User: The target is thiamine-phosphate kinase from Actinomycetes: MTVTVLGTLAGRAPVLRSGAREGDVVAVAGRLGTAAAGLSLLEHGPRYGQLGAALRGVVQSHCRPVPPLAAGPLAARSGASALMDLSDGLLRDGDRMGRASGVVLDLDESALGAYATLLAEPAVLLGADALAWVLGGGEDHGLLATFPSTSQLPDGFTAIGSVVPPAGGPGGVAVAGRPAQPSGWDHFAR

The starting design is a 64-residue minibinder: MVTFHADVYNGYLHFRGDDDPYHLDGDDYIVIIHDDDPDSPYTVDEVVAMVRRQFPKAKIIVIR

Backbone model:
Amino acid sequence: MTVTVLGTLAGRAPVLRSGAREGDVVAVAGRLGTAAAGLSLLEHGPRYGQLGAALRGVVQSHCRPVPPLAAGPLAARSGASALMDLSDGLLRDGDRMGRASGVVLDLDESALGAYATLLAEPAVLLGADALAWVLGGGEDHGLLATFPSTSQLPDGFTAIGSVVPPAGGPGGVAVAGRPAQPSGWDHFAR
Amino acid sequence: MVTFHADVYNGYLHFRGDDDPYHLDGDDYIVIIHDDDPDSPYTVDEVVAMVRRQFPKAKIIVIR
Repeated sequence: MTVTVLGTLAGRAPVLRSGAREGDVVAVAGRLGTAAAGLSLLEHGPRYGQLGAALRGVVQSHCRPVPPLAAGPLAARSGASALMDLSDGLLRDGDRMGRASGVVLDLDESALGAYATLLAEPAVLLGADALAWVLGGGEDHGLLATFPSTSQLPDGFTAIGSVVPPAGGPGGVAVAGRPAQPSGWDHFAR
Repeated sequence: MVTFHADVYNGYLHFRGDDDPYHLDGDDYIVIIHDDDPDSPYTVDEVVAMVRRQFPKAKIIVIR
């Protein structure tokens, strides 16, 4: 089944996936890894009725995602250089943006750790690696964007890295300067 | 008028290509669902529900 969406630009230029430039700030709107944590709770955790309210909320993030719909147009009005949705996981989607732009999105390990800390409760309960959910977990339906400077970040966006040269490669994603393998969809397609 | 193409998987519309609709302010989206894949794991009603989550104000047209 295929879907086509038609809309108008209302006189604005489009914000493409391929617009990221060296020196841009990488930022995200919405949650990271929460949908993957919710799926893990459903598959490996106590019954839903036995979960406390916070963990039920994490499960709800997987079952009924609420994308930050206002953040996309706000990013465009604030001068975002690139924009896409986060659906297949931060590394996989970051790799797509980096390749499309011919740059590397270099993610800040400290910023990613802050997101992993928000997932500590389900991670401790399940004995899981919260950072793995942040990096590779899909279906959060947040937004990944780049901006020319940190002063342009609108409300709802958190800086998580910077755009760096591709060093002779096709572009992609790195964490703390180390190239990262995309994780996510291709193993589920089997 | 601009056009965006999506694949339907994992209960969500995933846009292909270099451009996504998410930067647009417009309330006047038209979403066309092509119900022409007998191997689809989703019913039309399930895809309509996805569209309502991602484009709450869109006009939806189903082509069979």

Where do they meet?

Advisor: The binder's first and third strands pair with the target's backbone from Thr2 to Gly7, while a binder loop reaches target Arg12, Arg17, Arg77 and Asp85. All structures and outcomes here are computed predictions, with no binding measured.

User: Taking the best design so far as the baseline, which way would Tyr22Leu move binding?

Advisor: Downward, in the prediction. Binder Tyr22 rests against target Asp85 and Leu143, whereas the variant cannot be placed reliably. A purely nonpolar side chain may suit that acidic neighbor poorly.

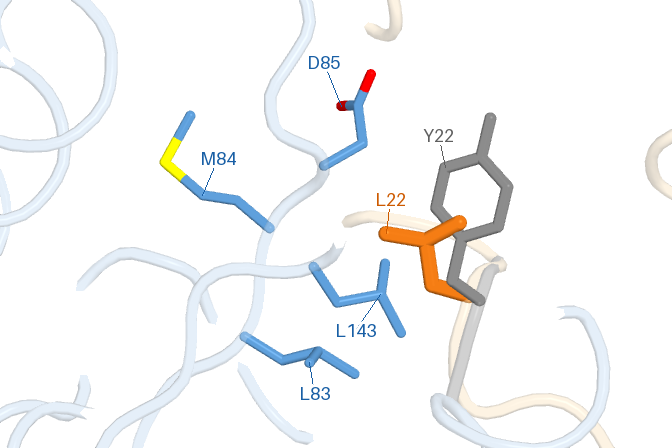
Tyr22Leu, with the old side chain gray, the new one orange, and target Leu83, Met84, Asp85 and Leu143 blue. Throughout, dashed lines are the polar contacts of just the one model drawn; some don't hold up in repeat predictions, and the text doesn't count them.

User: Can I order His23Trp without worrying about losing binding?

Advisor: No, binding is predicted to drop. In the binder loop, His23 touches target Pro14 and hydrogen-bonds to Val15's backbone. Tryptophan leaves the binding mode uncertain, perhaps because it is too bulky.

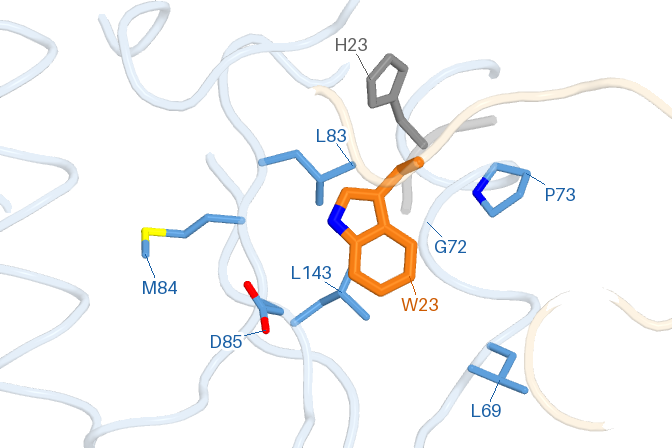
His23Trp with target Leu69, Pro73, Leu83 and Asp85.

User: Is binding gained or reduced with His23Gln?

Advisor: Gained, as modelled, making this the baseline. Glutamine keeps histidine's hydrogen bonds to target Arg12 and Val15 and also reaches Leu9. A slim, flexible polar side chain seems to fit better.

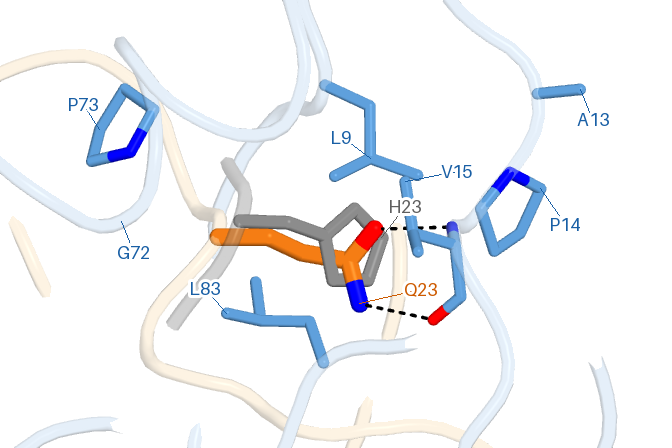
His23Gln with target Leu9, Pro14 and Val15.

User: Does the Ile33Trp variant outperform the baseline?

Advisor: No, it is predicted to do far worse. Ile33, on the binder's third strand, lies against target Met1. No dependable complex emerges with tryptophan, whose large ring may disrupt the strand pairing.

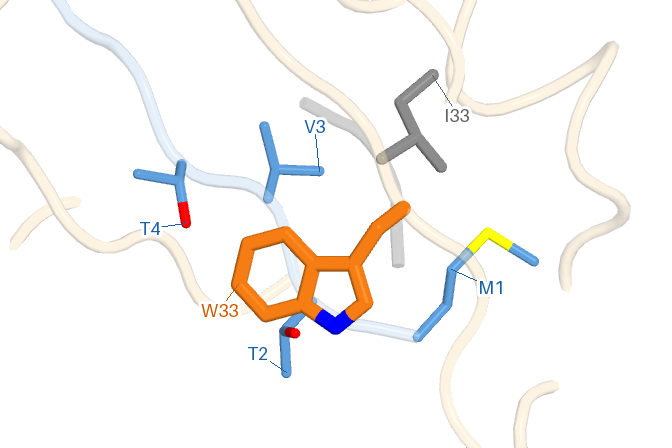
Ile33Trp laid onto the earlier pose, with target Met1 through Thr4.

User: In what direction, if any, would Tyr22Ser move binding?

Advisor: Upward, by prediction, and the change is kept. Serine gives up tyrosine's packing against target Leu69, Asp85 and Leu143, but binder Asp20 no longer sits near Asp85's like charge. A smaller polar residue may let the loop settle.

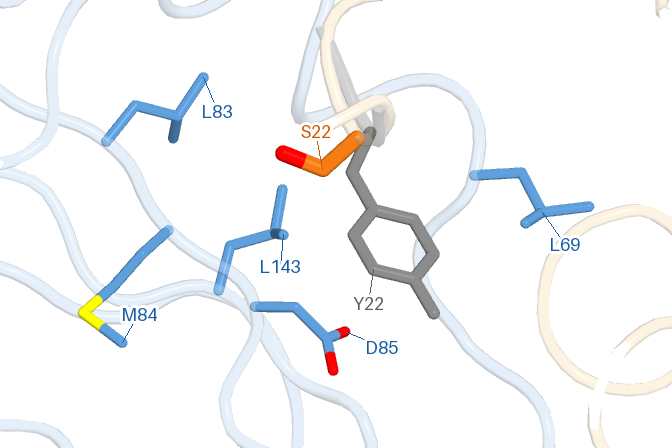
Tyr22Ser with target Leu69, Asp85 and Leu143.

User: Can I order Asp18Glu without risking binding?

Advisor: No, expect weaker binding. Binder Asp18 hydrogen-bonds to target Ser18 and contacts Leu16. Glutamate retains only the backbone pairing with target Arg17, suggesting that its extra carbon overshoots.

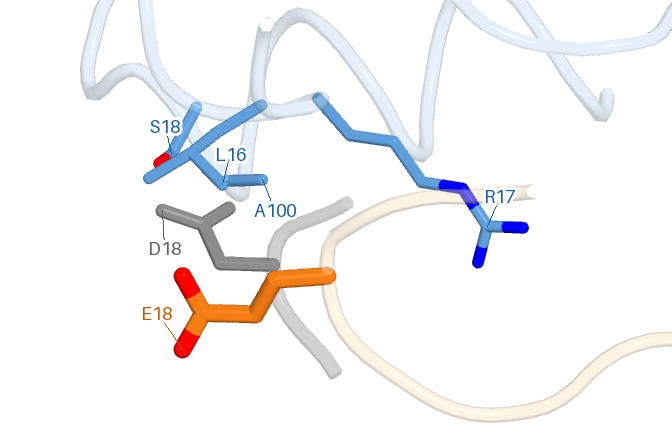
Asp18Glu with target Leu16, Arg17 and Ser18.

User: Is binding gained or reduced with Tyr12Asn?

Advisor: Neither; predicted binding is about unchanged, so tyrosine stays. From the binder's second strand, it contacts target Ser87, Asp88 and Glu139. Asparagine only grazes that patch, so the ring's packing appears dispensable.

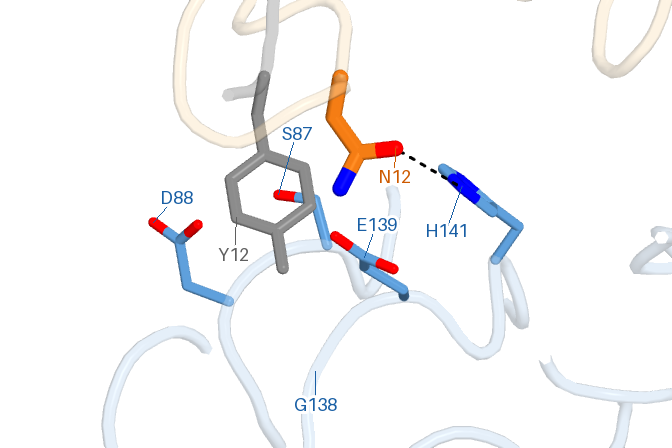
Tyr12Asn with target Ser87, Asp88, Glu139 and His141.

User: Is it fair to say Ile30Met beats the baseline?

Advisor: No, they are computed to be on par, and isoleucine remains. Both residues touch target Leu6 and pair with its backbone, a job either hydrophobic residue apparently manages on the third strand.

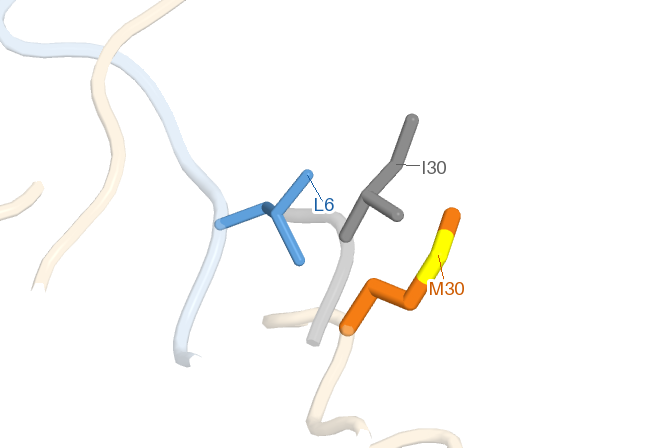
Ile30Met with target Leu6.

User: Which way would Phe55Met move binding?

Advisor: Downward, as modelled. Both side chains reach target Val5 from a binder loop, but the variant loses contacts elsewhere, including binder Arg53's salt bridge to target Glu139. The rigid ring may brace this region.

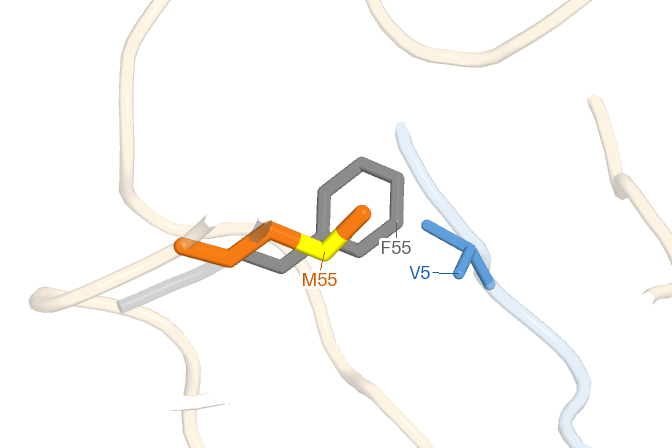
Phe55Met with target Val5.

User: Could I order Val44Gln and keep binding?

Advisor: Yes, it is expected to hold steady, though the baseline keeps valine. This helix position mostly loses its contact with target Met1, while binder Asp35 picks one up, possibly compensating.

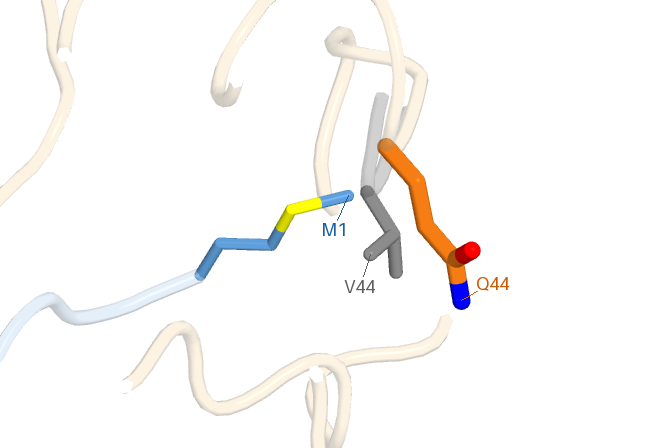
Val44Gln with target Met1.

User: Does Asp25Glu gain or lose binding?

Advisor: It gains in the prediction and joins the baseline. This loop residue keeps its salt bridges to target Arg12 and Arg77 and now also touches Pro73. The longer acid may reach the arginines more comfortably.

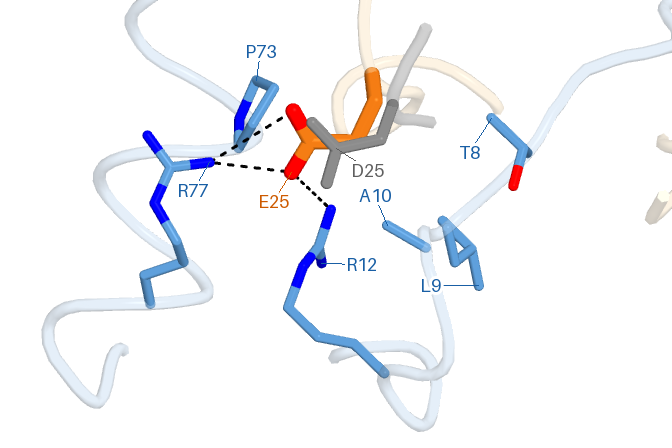
Asp25Glu with target Arg12, Pro73 and Arg77.

User: Does the Arg53Tyr variant outperform that baseline?

Advisor: No, it is predicted to underperform. From the binder's helix, Arg53 forms a salt bridge with target Glu139 and hydrogen-bonds to His62's backbone. Tyrosine contacts target Pro65, Pro67 and His141, which apparently cannot make up for the lost charge pair.

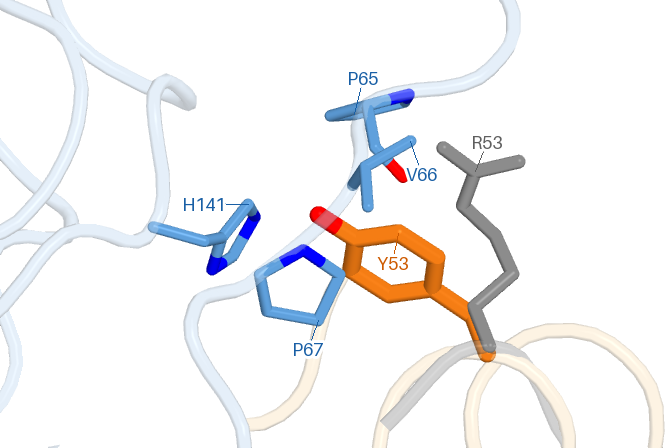
Arg53Tyr, the old binder laid onto the new pose, with target Pro65, Pro67 and His141.

User: Where would Pro21Met take binding?

Advisor: Sharply downward, by prediction. Binder Pro21 sits against target Val5, and the variant finds no convincing placement. Proline restricts the backbone, so it may hold the loop in its binding shape.

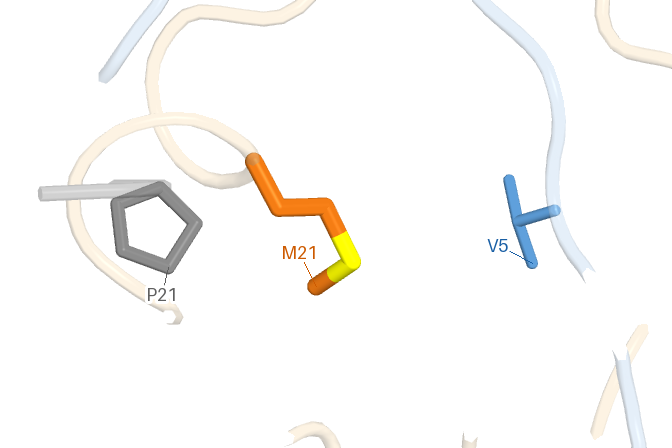
Pro21Met with target Val5.

User: Can I order Tyr12Lys/Asp19Ala without losing binding?

Advisor: Yes, binding is expected to improve, and both changes carry forward. Lysine replaces ring packing with salt bridges to target Asp88 and Glu139 and a hydrogen bond to Ser87's backbone. Alanine largely gives up aspartate's loop contacts with target Pro14 and Arg17. Charge pairing is a plausible explanation, but neither change is tested alone.

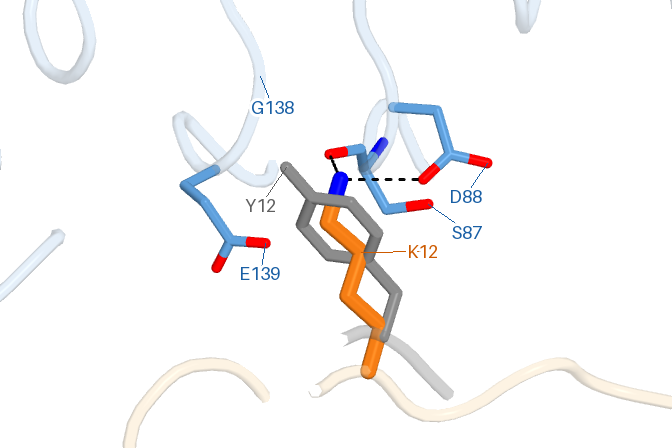
Tyr12Lys with target Ser87, Asp88 and Glu139.

User: Is binding gained or reduced with Ser22His?

Advisor: Neither, as computed, so serine stays. Histidine adds a hydrogen bond to target Asp85, but binder Asp20 again approaches that same acid. The two effects may cancel.

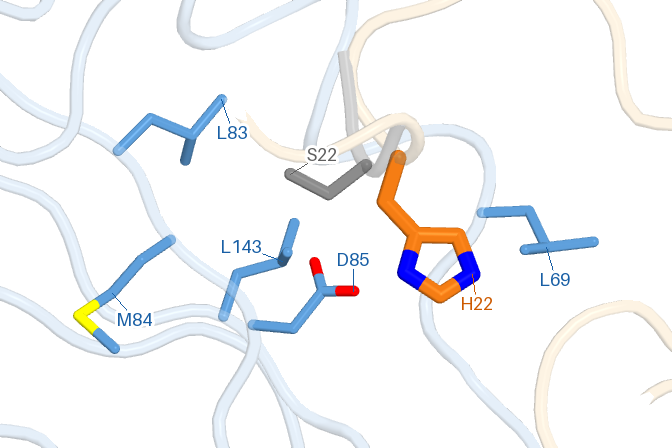
Ser22His with target Leu69, Asp85 and Leu143.

User: Would Val8Met outperform the baseline?

Advisor: No, predicted performance is on par, and valine is retained. Either residue touches target Met1 from the binder's first strand, so extra length seems to add little.

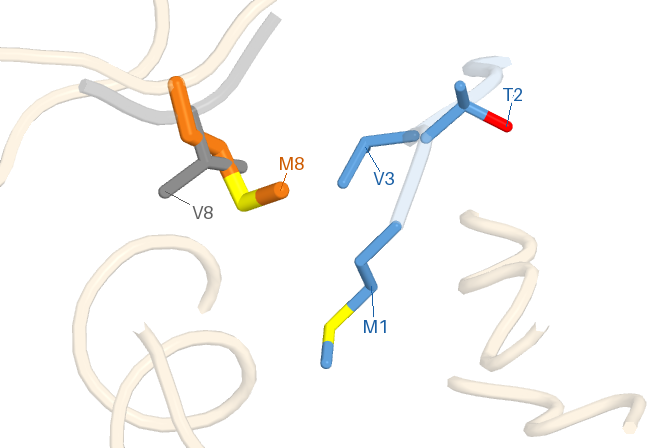
Val8Met with target Met1, Thr2 and Val3.

User: Which design is best overall?

Advisor: The one carrying Tyr12Lys/Asp19Ala/Tyr22Ser/His23Gln/Asp25Glu, predicted to bind far better than the start: MVTFHADVYNGKLHFRGDADPSQLEGDDYIVIIHDDDPDSPYTVDEVVAMVRRQFPKAKIIVIR

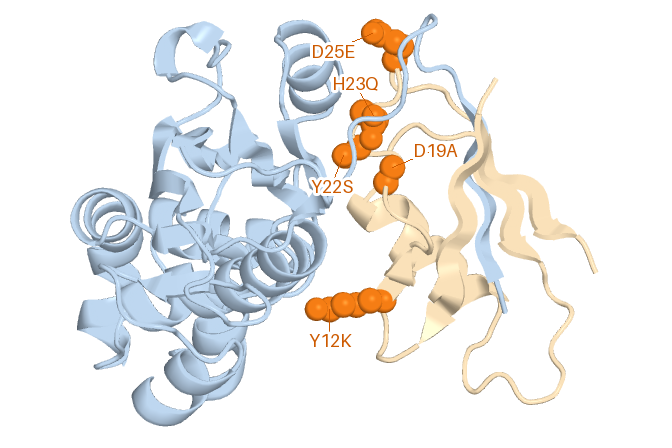
The final complex, with the target pale blue, the binder pale orange and side chains that differ from the start as orange spheres.

User: What does this target want from a binder?

Advisor: The predictions favor backbone pairing along the target's N-terminal strand, with binder Pro21 and Phe55 against target Val5, supported by complementary charges. Binder Lys12 and Arg53 face the target's Asp88 and Glu139 patch, while binder Asp20 and Glu25 meet its arginines.

In the binder loop, they favor polar side chains of particular lengths: short aspartate at 18, serine or histidine at 22, glutamine at 23 and longer glutamate at 25. Binder positions 8, 30 and 44 tolerate the changes tried. The predictions argue against tryptophan at 23 or 33, leucine at 22, methionine at 21 or 55, and trading Arg53's charge for an aromatic ring.